Scientist: The target is UbiT, a ubiquinone anaerobic biosynthesis accessory factor from Balneatrix alpica, possibly just one domain of it: MFKALFRSSLNNLIRQGDRLTPFPCKRLIVEKALRHTLQQALEYGDLDFMQGRYLGIAVEEIELRLVLSLVNSSKGSRLCLCLREEADAWIKGSPVAFIKMVTRQEDPDTLFFQRKLVIEGDTELGLAVKNMLDSLDTPAWPAPVQQGLALGERLYSEGLSPSVVP

The starting design is a 66-residue minibinder: SLERLKEYYRGWSRILRTVERFAEMFKRMGDEPYSEFFRLAARAIRRLLKDLEEAIEEAEAEEAQN

How does it sit on the target?

Colleague: All structures and binding outcomes here are computed predictions, with nothing measured by experiment. The binder's first helix lies along a largely hydrophobic surface. Its Y8 and W12 meet target L20, its I15, T18 and V19 gather around target L13, and its F22, M25 and F26 reach target F6. From the second helix, Y34 and F37 rest against target L151, while F38 meets target F6 and L10.

Scientist: The first round puts D31I in the binder's loop. Does this variant hold on to the target more tightly?

Colleague: Seemingly not; its predicted grip stays similar. Aspartate has no stable partner on the target, while isoleucine reaches target V165. That hydrophobic contact appears to add little, and the starting design stays.

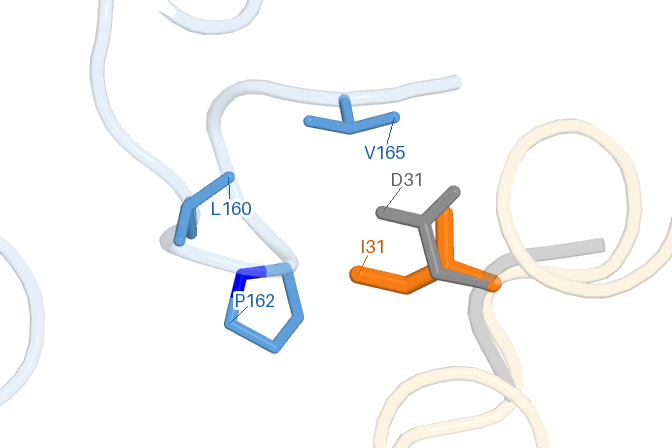
D31I near target L160, P162 and V165, with the old side chain gray, the new one orange and target residues blue. In every panel, a dashed line is a polar contact in that particular model; the text goes by what most predictions agree on, which may be fewer bonds.

Scientist: Would you expect I15Q, in the first helix, to loosen the binder's hold?

Colleague: No, it is predicted to tighten it. Glutamine keeps isoleucine's contacts with target L13, Q16 and L20, and its amide adds a hydrogen bond to the L13 backbone, which plausibly explains the gain. Binder R14 also comes close to target R19, a like charge, but I15Q is carried forward.

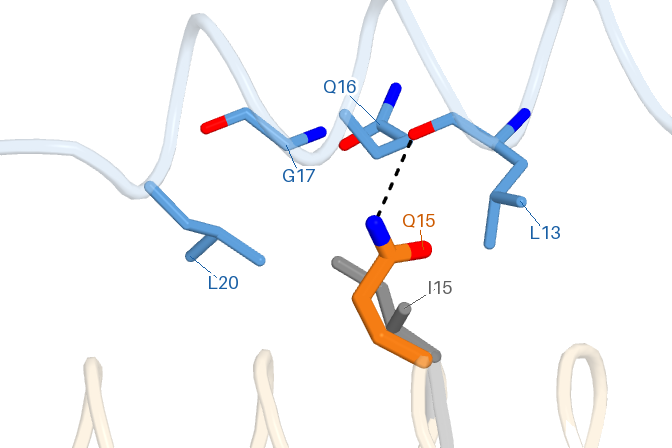
I15Q with target L13, Q16, G17 and L20.

Scientist: Claim: adding Y34F and A44L in the second helix improves on the best design so far. Agree or disagree?

Colleague: Agree, it is predicted to bind better. Tyrosine touches target L151 and R154; phenylalanine, lacking the hydroxyl, also reaches target L155. Position 44 makes no lasting contact before or after. Better hydrophobic packing may help, but neither substitution can be credited alone. Both are kept.

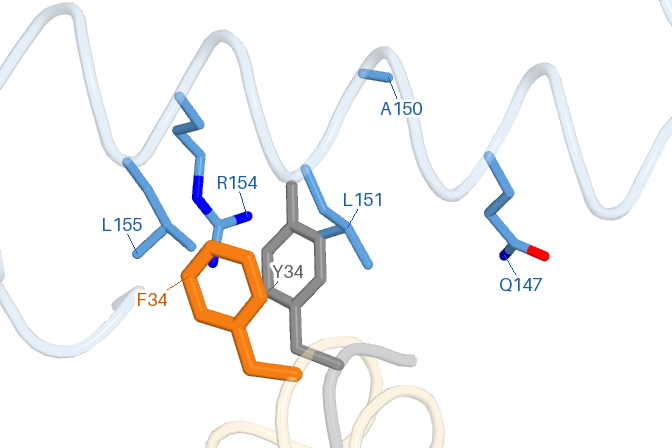
Y34F with target L151, R154 and L155.

Scientist: Does M25F, in the first helix, give a tighter hold?

Colleague: Seemingly not; the modelled grip loosens. Methionine lies against target F2 and F6, whereas phenylalanine keeps F2 but trades F6 for target V164. A rigid ring may fit here less well than a flexible chain.

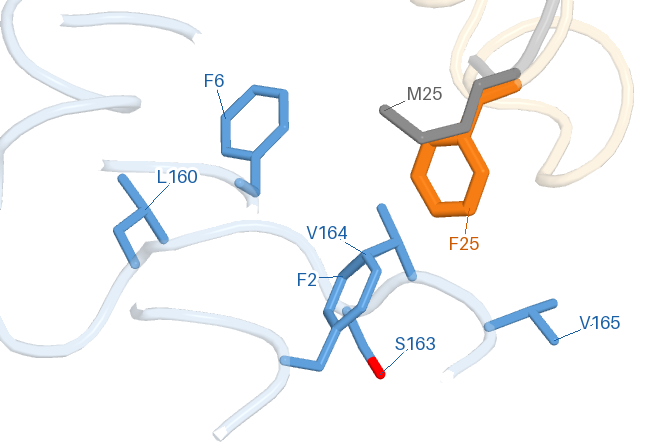
M25F with target F2, F6 and V164.

Scientist: Would you expect M25Y to loosen the hold?

Colleague: Yes, it loosens in the prediction. Tyrosine settles against neither target F2 nor F6. Although binder F38 gains target L151, other contacts slip, including binder F26 with target F6. This again suggests that a ring fits poorly, so M25 stays.

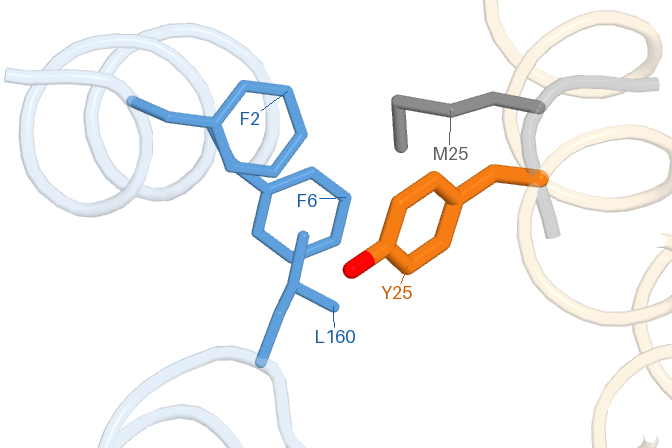
M25Y with target F2, F6 and L160.

Scientist: Suppose I claim that E7D, early in the first helix, makes a better binder. Do you agree?

Colleague: I disagree; predicted binding is about equal. Glutamate only grazes target R19 and L20, and the shorter aspartate loses those contacts. They seem to matter little, and E7 is retained.

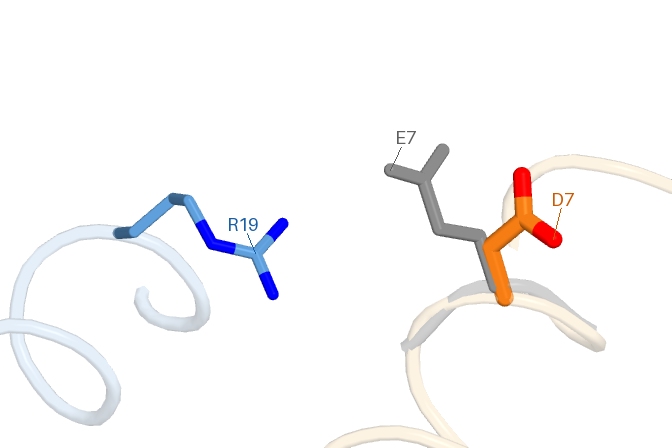
E7D beside target R19.

Scientist: Does the F38L variant, changed in the second helix, hold on more tightly?

Colleague: Seemingly not; its predicted grip loosens greatly. In the best design so far, F38 just brushes target L10. Leucine has no stable contact, and binder F22 loses target L10 too. The ring may support neighboring interface residues, since its own light contact hardly explains so large a drop.

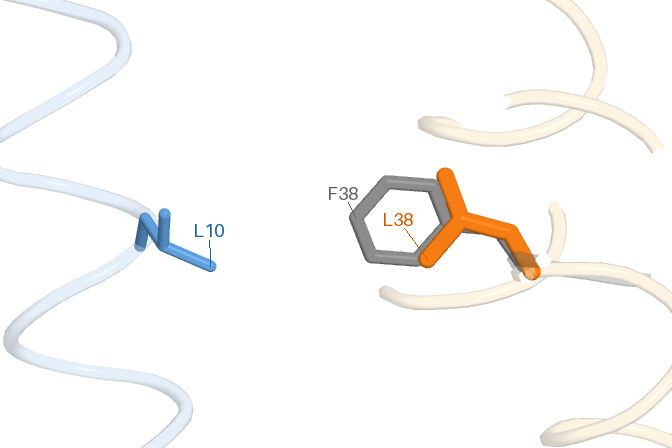
F38L beside target L10.

Scientist: Would you expect R14K in the first helix, together with F38Q, to loosen the hold?

Colleague: Yes, the computed hold is far weaker. Beforehand, R14 sits near the similarly charged target R19 and F38 grazes target L10. The variant cannot be placed reliably, so its contacts are unknown. Replacing the ring with a polar amide is a reasonable suspect, but this round does not separate the substitutions.

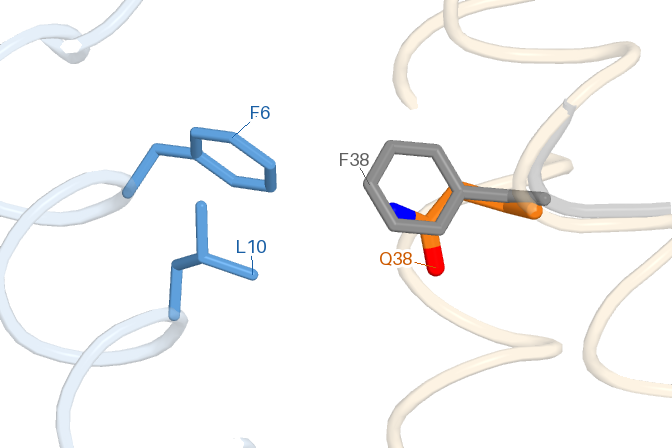
F38Q with target F6 and L10.

Scientist: Claim: F34E, in the second helix, beats the best design so far. Agree or disagree?

Colleague: Agree, it is expected to bind better. Glutamate gives up target L155 but keeps target L151 and forms a salt bridge with target R154. Binder D31 switches from that arginine to a hydrogen bond with target S163, and binder R14 no longer crowds target R19. Any of these shifts could contribute, and E34 is carried forward.

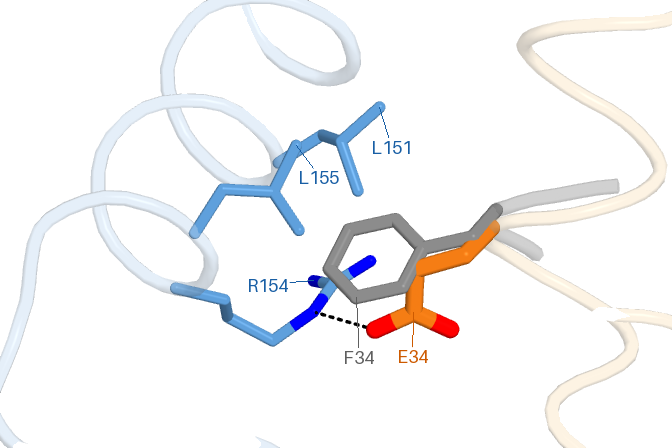
F34E with target L151, R154 and L155.

Scientist: Does a variant with F22Y and F37Y, one in each helix, grip more tightly?

Colleague: Seemingly not; its modelled grip is far looser. F22 nestles among target F6, S9, L10 and L13, and F37 lies against target G148 and L151. With both tyrosines, no dependable arrangement emerges. Burying a hydroxyl without a partner can be costly, though either site could be responsible.

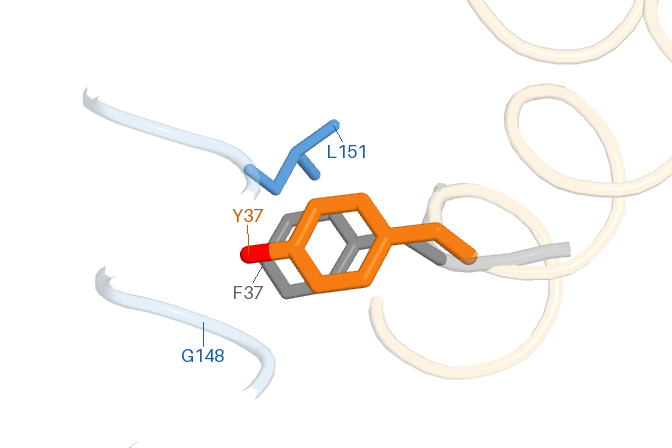
F37Y, overlaid on the earlier design's pose, with target G148 and L151.

Scientist: Would you expect M29Q, at the end of the first helix, to weaken the hold?

Colleague: No, the predicted hold is essentially unchanged. Methionine touches target F2 and V164, while glutamine finds no steady partner, so that packing seems dispensable. With nothing gained, M29 stays.

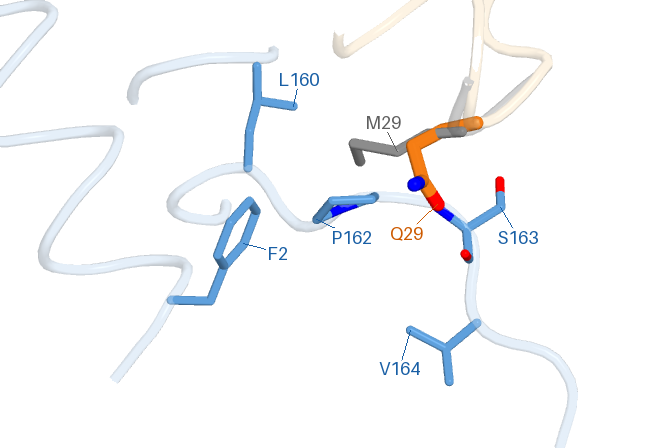
M29Q with target F2, P162 and V164.

Scientist: My claim for this round is that F38Y makes a better binder. Agree?

Colleague: Disagree; it is predicted to bind far worse. F38 lightly touches target L10 and L155, and the tyrosine variant has no trustworthy placement. Only a hydroxyl is added, which suggests that this hydrophobic spot cannot accommodate its polarity or bulk.

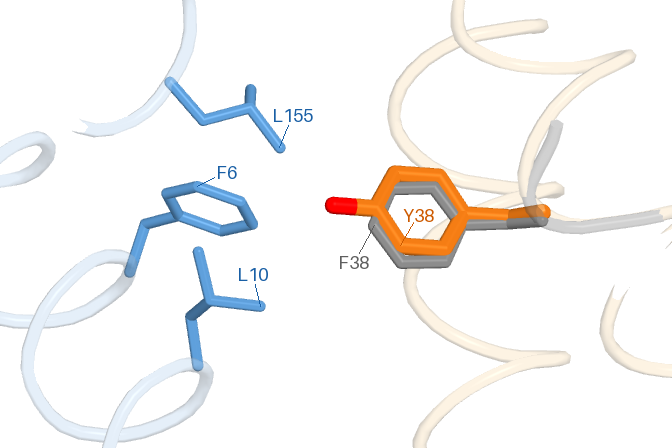
F38Y, overlaid on the earlier design's pose, with target F6, L10 and L155.

Scientist: Does the F38M variant hold on more tightly?

Colleague: Seemingly not; the computed grip weakens sharply. Methionine skims target L151 instead of L10 and L155, and binder D31 loses its hydrogen bond to target S163. Being hydrophobic is apparently not enough here; phenylalanine's flat shape may matter too.

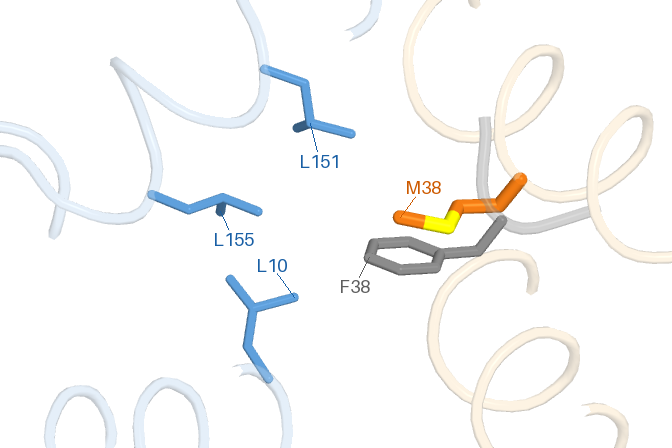
F38M with target L10, L151 and L155.

Scientist: Would you expect T18L, in the first helix, to loosen the hold?

Colleague: Yes, it is predicted to loosen. Both side chains rest on target L13, so the local contacts do not explain it. The distant hydrogen bond between binder D31 and target S163 disappears, though that need not be the cause. T18 stays.

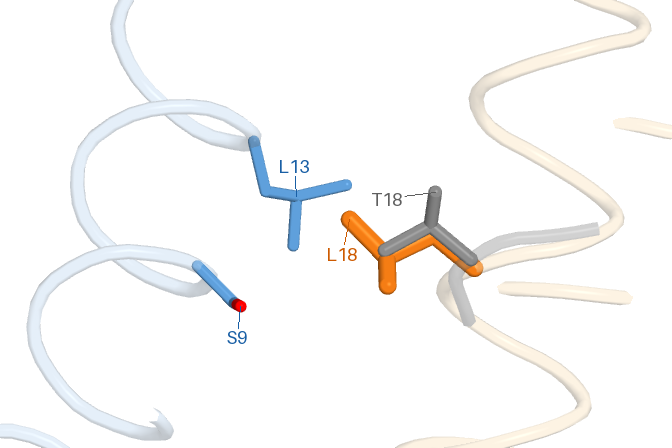
T18L with target S9 and L13.

Scientist: Claim: M25K in the first helix plus D31Q in the loop improves on the best design so far. Agree or disagree?

Colleague: Disagree; modelled binding is far worse. M25 covers target F2 and F6, and D31 bonds to target S163, but the variant's position is too uncertain to show contacts. A charged lysine may suit those aromatic rings poorly, although the loop substitution could share the blame.

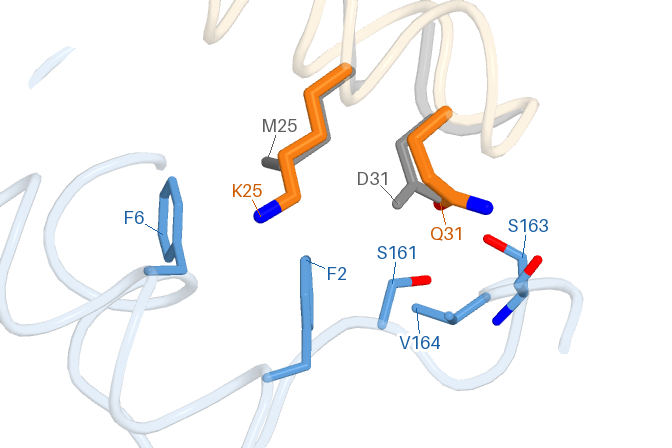
D31Q and M25K, overlaid on the earlier design's pose, with target F2, F6 and S163.

Scientist: Does Y8R, early in the first helix, tighten the grip?

Colleague: Seemingly not; the predicted grip is much looser. Tyrosine lies against target L20 and P22, and with arginine the binder has no convincing placement. A broad ring probably covers these nonpolar residues better than a flexible, charged chain.

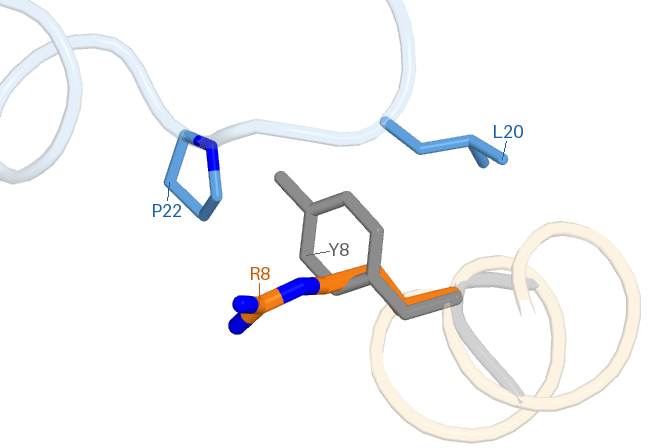
Y8R, overlaid on the earlier design's pose, with target L20 and P22.

Scientist: Would you expect F22V, farther along that helix, to loosen the hold?

Colleague: Yes, the computed hold loosens greatly. Phenylalanine spans target F6, S9, L10 and L13, while the valine variant cannot be positioned with confidence. Valine is hydrophobic too, but probably too short to fill that space.

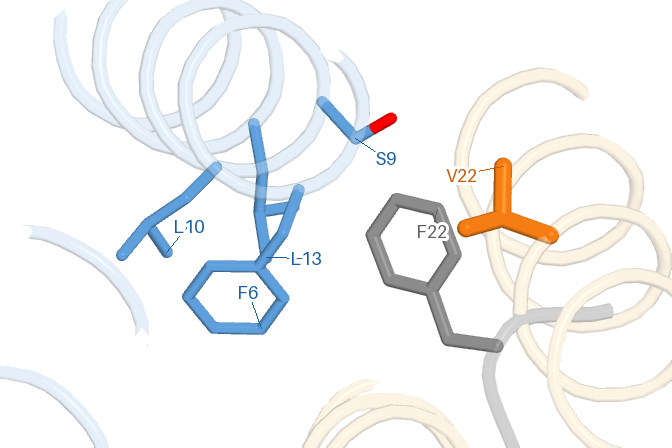
F22V with target F6, S9, L10 and L13.

Scientist: Suppose I claim that V19A, also in the first helix, binds better. Do you agree?

Colleague: I disagree; it is expected to bind far worse. Valine presses against target L13, and with alanine no reliable bound arrangement appears. Trimming the branched side chain may leave a gap in the hydrophobic interface.

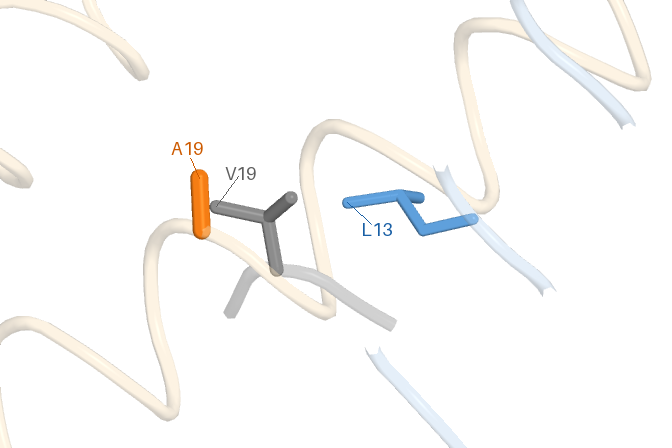
V19A beside target L13.

Scientist: Does the E34L variant, changed in the second helix, hold on more tightly?

Colleague: Seemingly yes, according to the prediction. Leucine gives up glutamate's salt bridge and packs against target L151, R154 and L155, while binder D31 leaves target S163 to pair with R154 again. Binder Q15 loses its hydrogen bond to target L13, and binder T18 its contact there. Leucine's fit, with D31 meeting the charge, may outweigh those losses. L34 is kept.

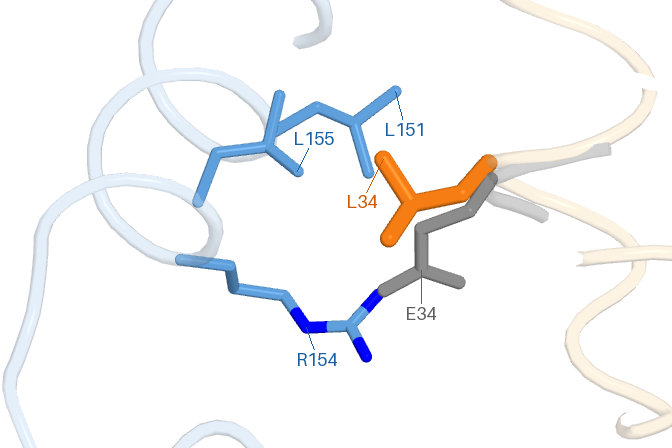
E34L with target L151, R154 and L155.

Scientist: Which design is best overall?

Colleague: The one carrying I15Q, Y34L and A44L relative to the start. It is predicted to bind far better than the starting design, with a confidently modelled interface. Its sequence is: SLERLKEYYRGWSRQLRTVERFAEMFKRMGDEPLSEFFRLAARLIRRLLKDLEEAIEEAEAEEAQN

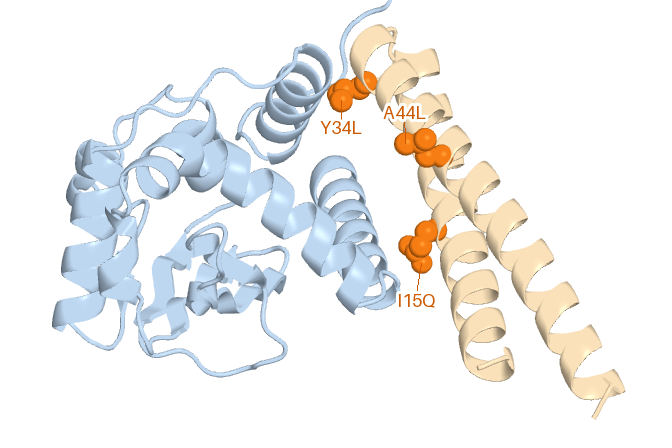
The whole final complex, with the target pale blue, the binder pale orange and side chains that differ from the start as orange spheres.

Scientist: What does this target want from a binder?

Colleague: The predictions favor a closely fitted hydrophobic face. On the binder's first helix, that means an aromatic Y8 against target L20 and P22, a branched V19 on target L13, a large F22 ring between target F6 and L13, and a flexible M25 on target F2 and F6. Binder W12 and F26 also make contact, but no substitution tests them. Polar glutamine is favored over isoleucine at position 15, although its hydrogen bond is absent from the final design.

On the second helix, they favor phenylalanine at 38 over leucine, methionine or tyrosine, despite its modest contacts. Binder F37 rests on target L151 but is never changed alone. At 34, glutamate improves on phenylalanine and leucine on glutamate, suggesting a medium-sized side chain that reaches target L151 and need not be charged.

They argue against shrinking binder positions 19 or 22, and against arginine at 8, leucine at 18 or a ring at 25. The single substitutions at 7, 29 and 31 make little predicted difference, so a contact gained or lost there is a poor guide to the outcome.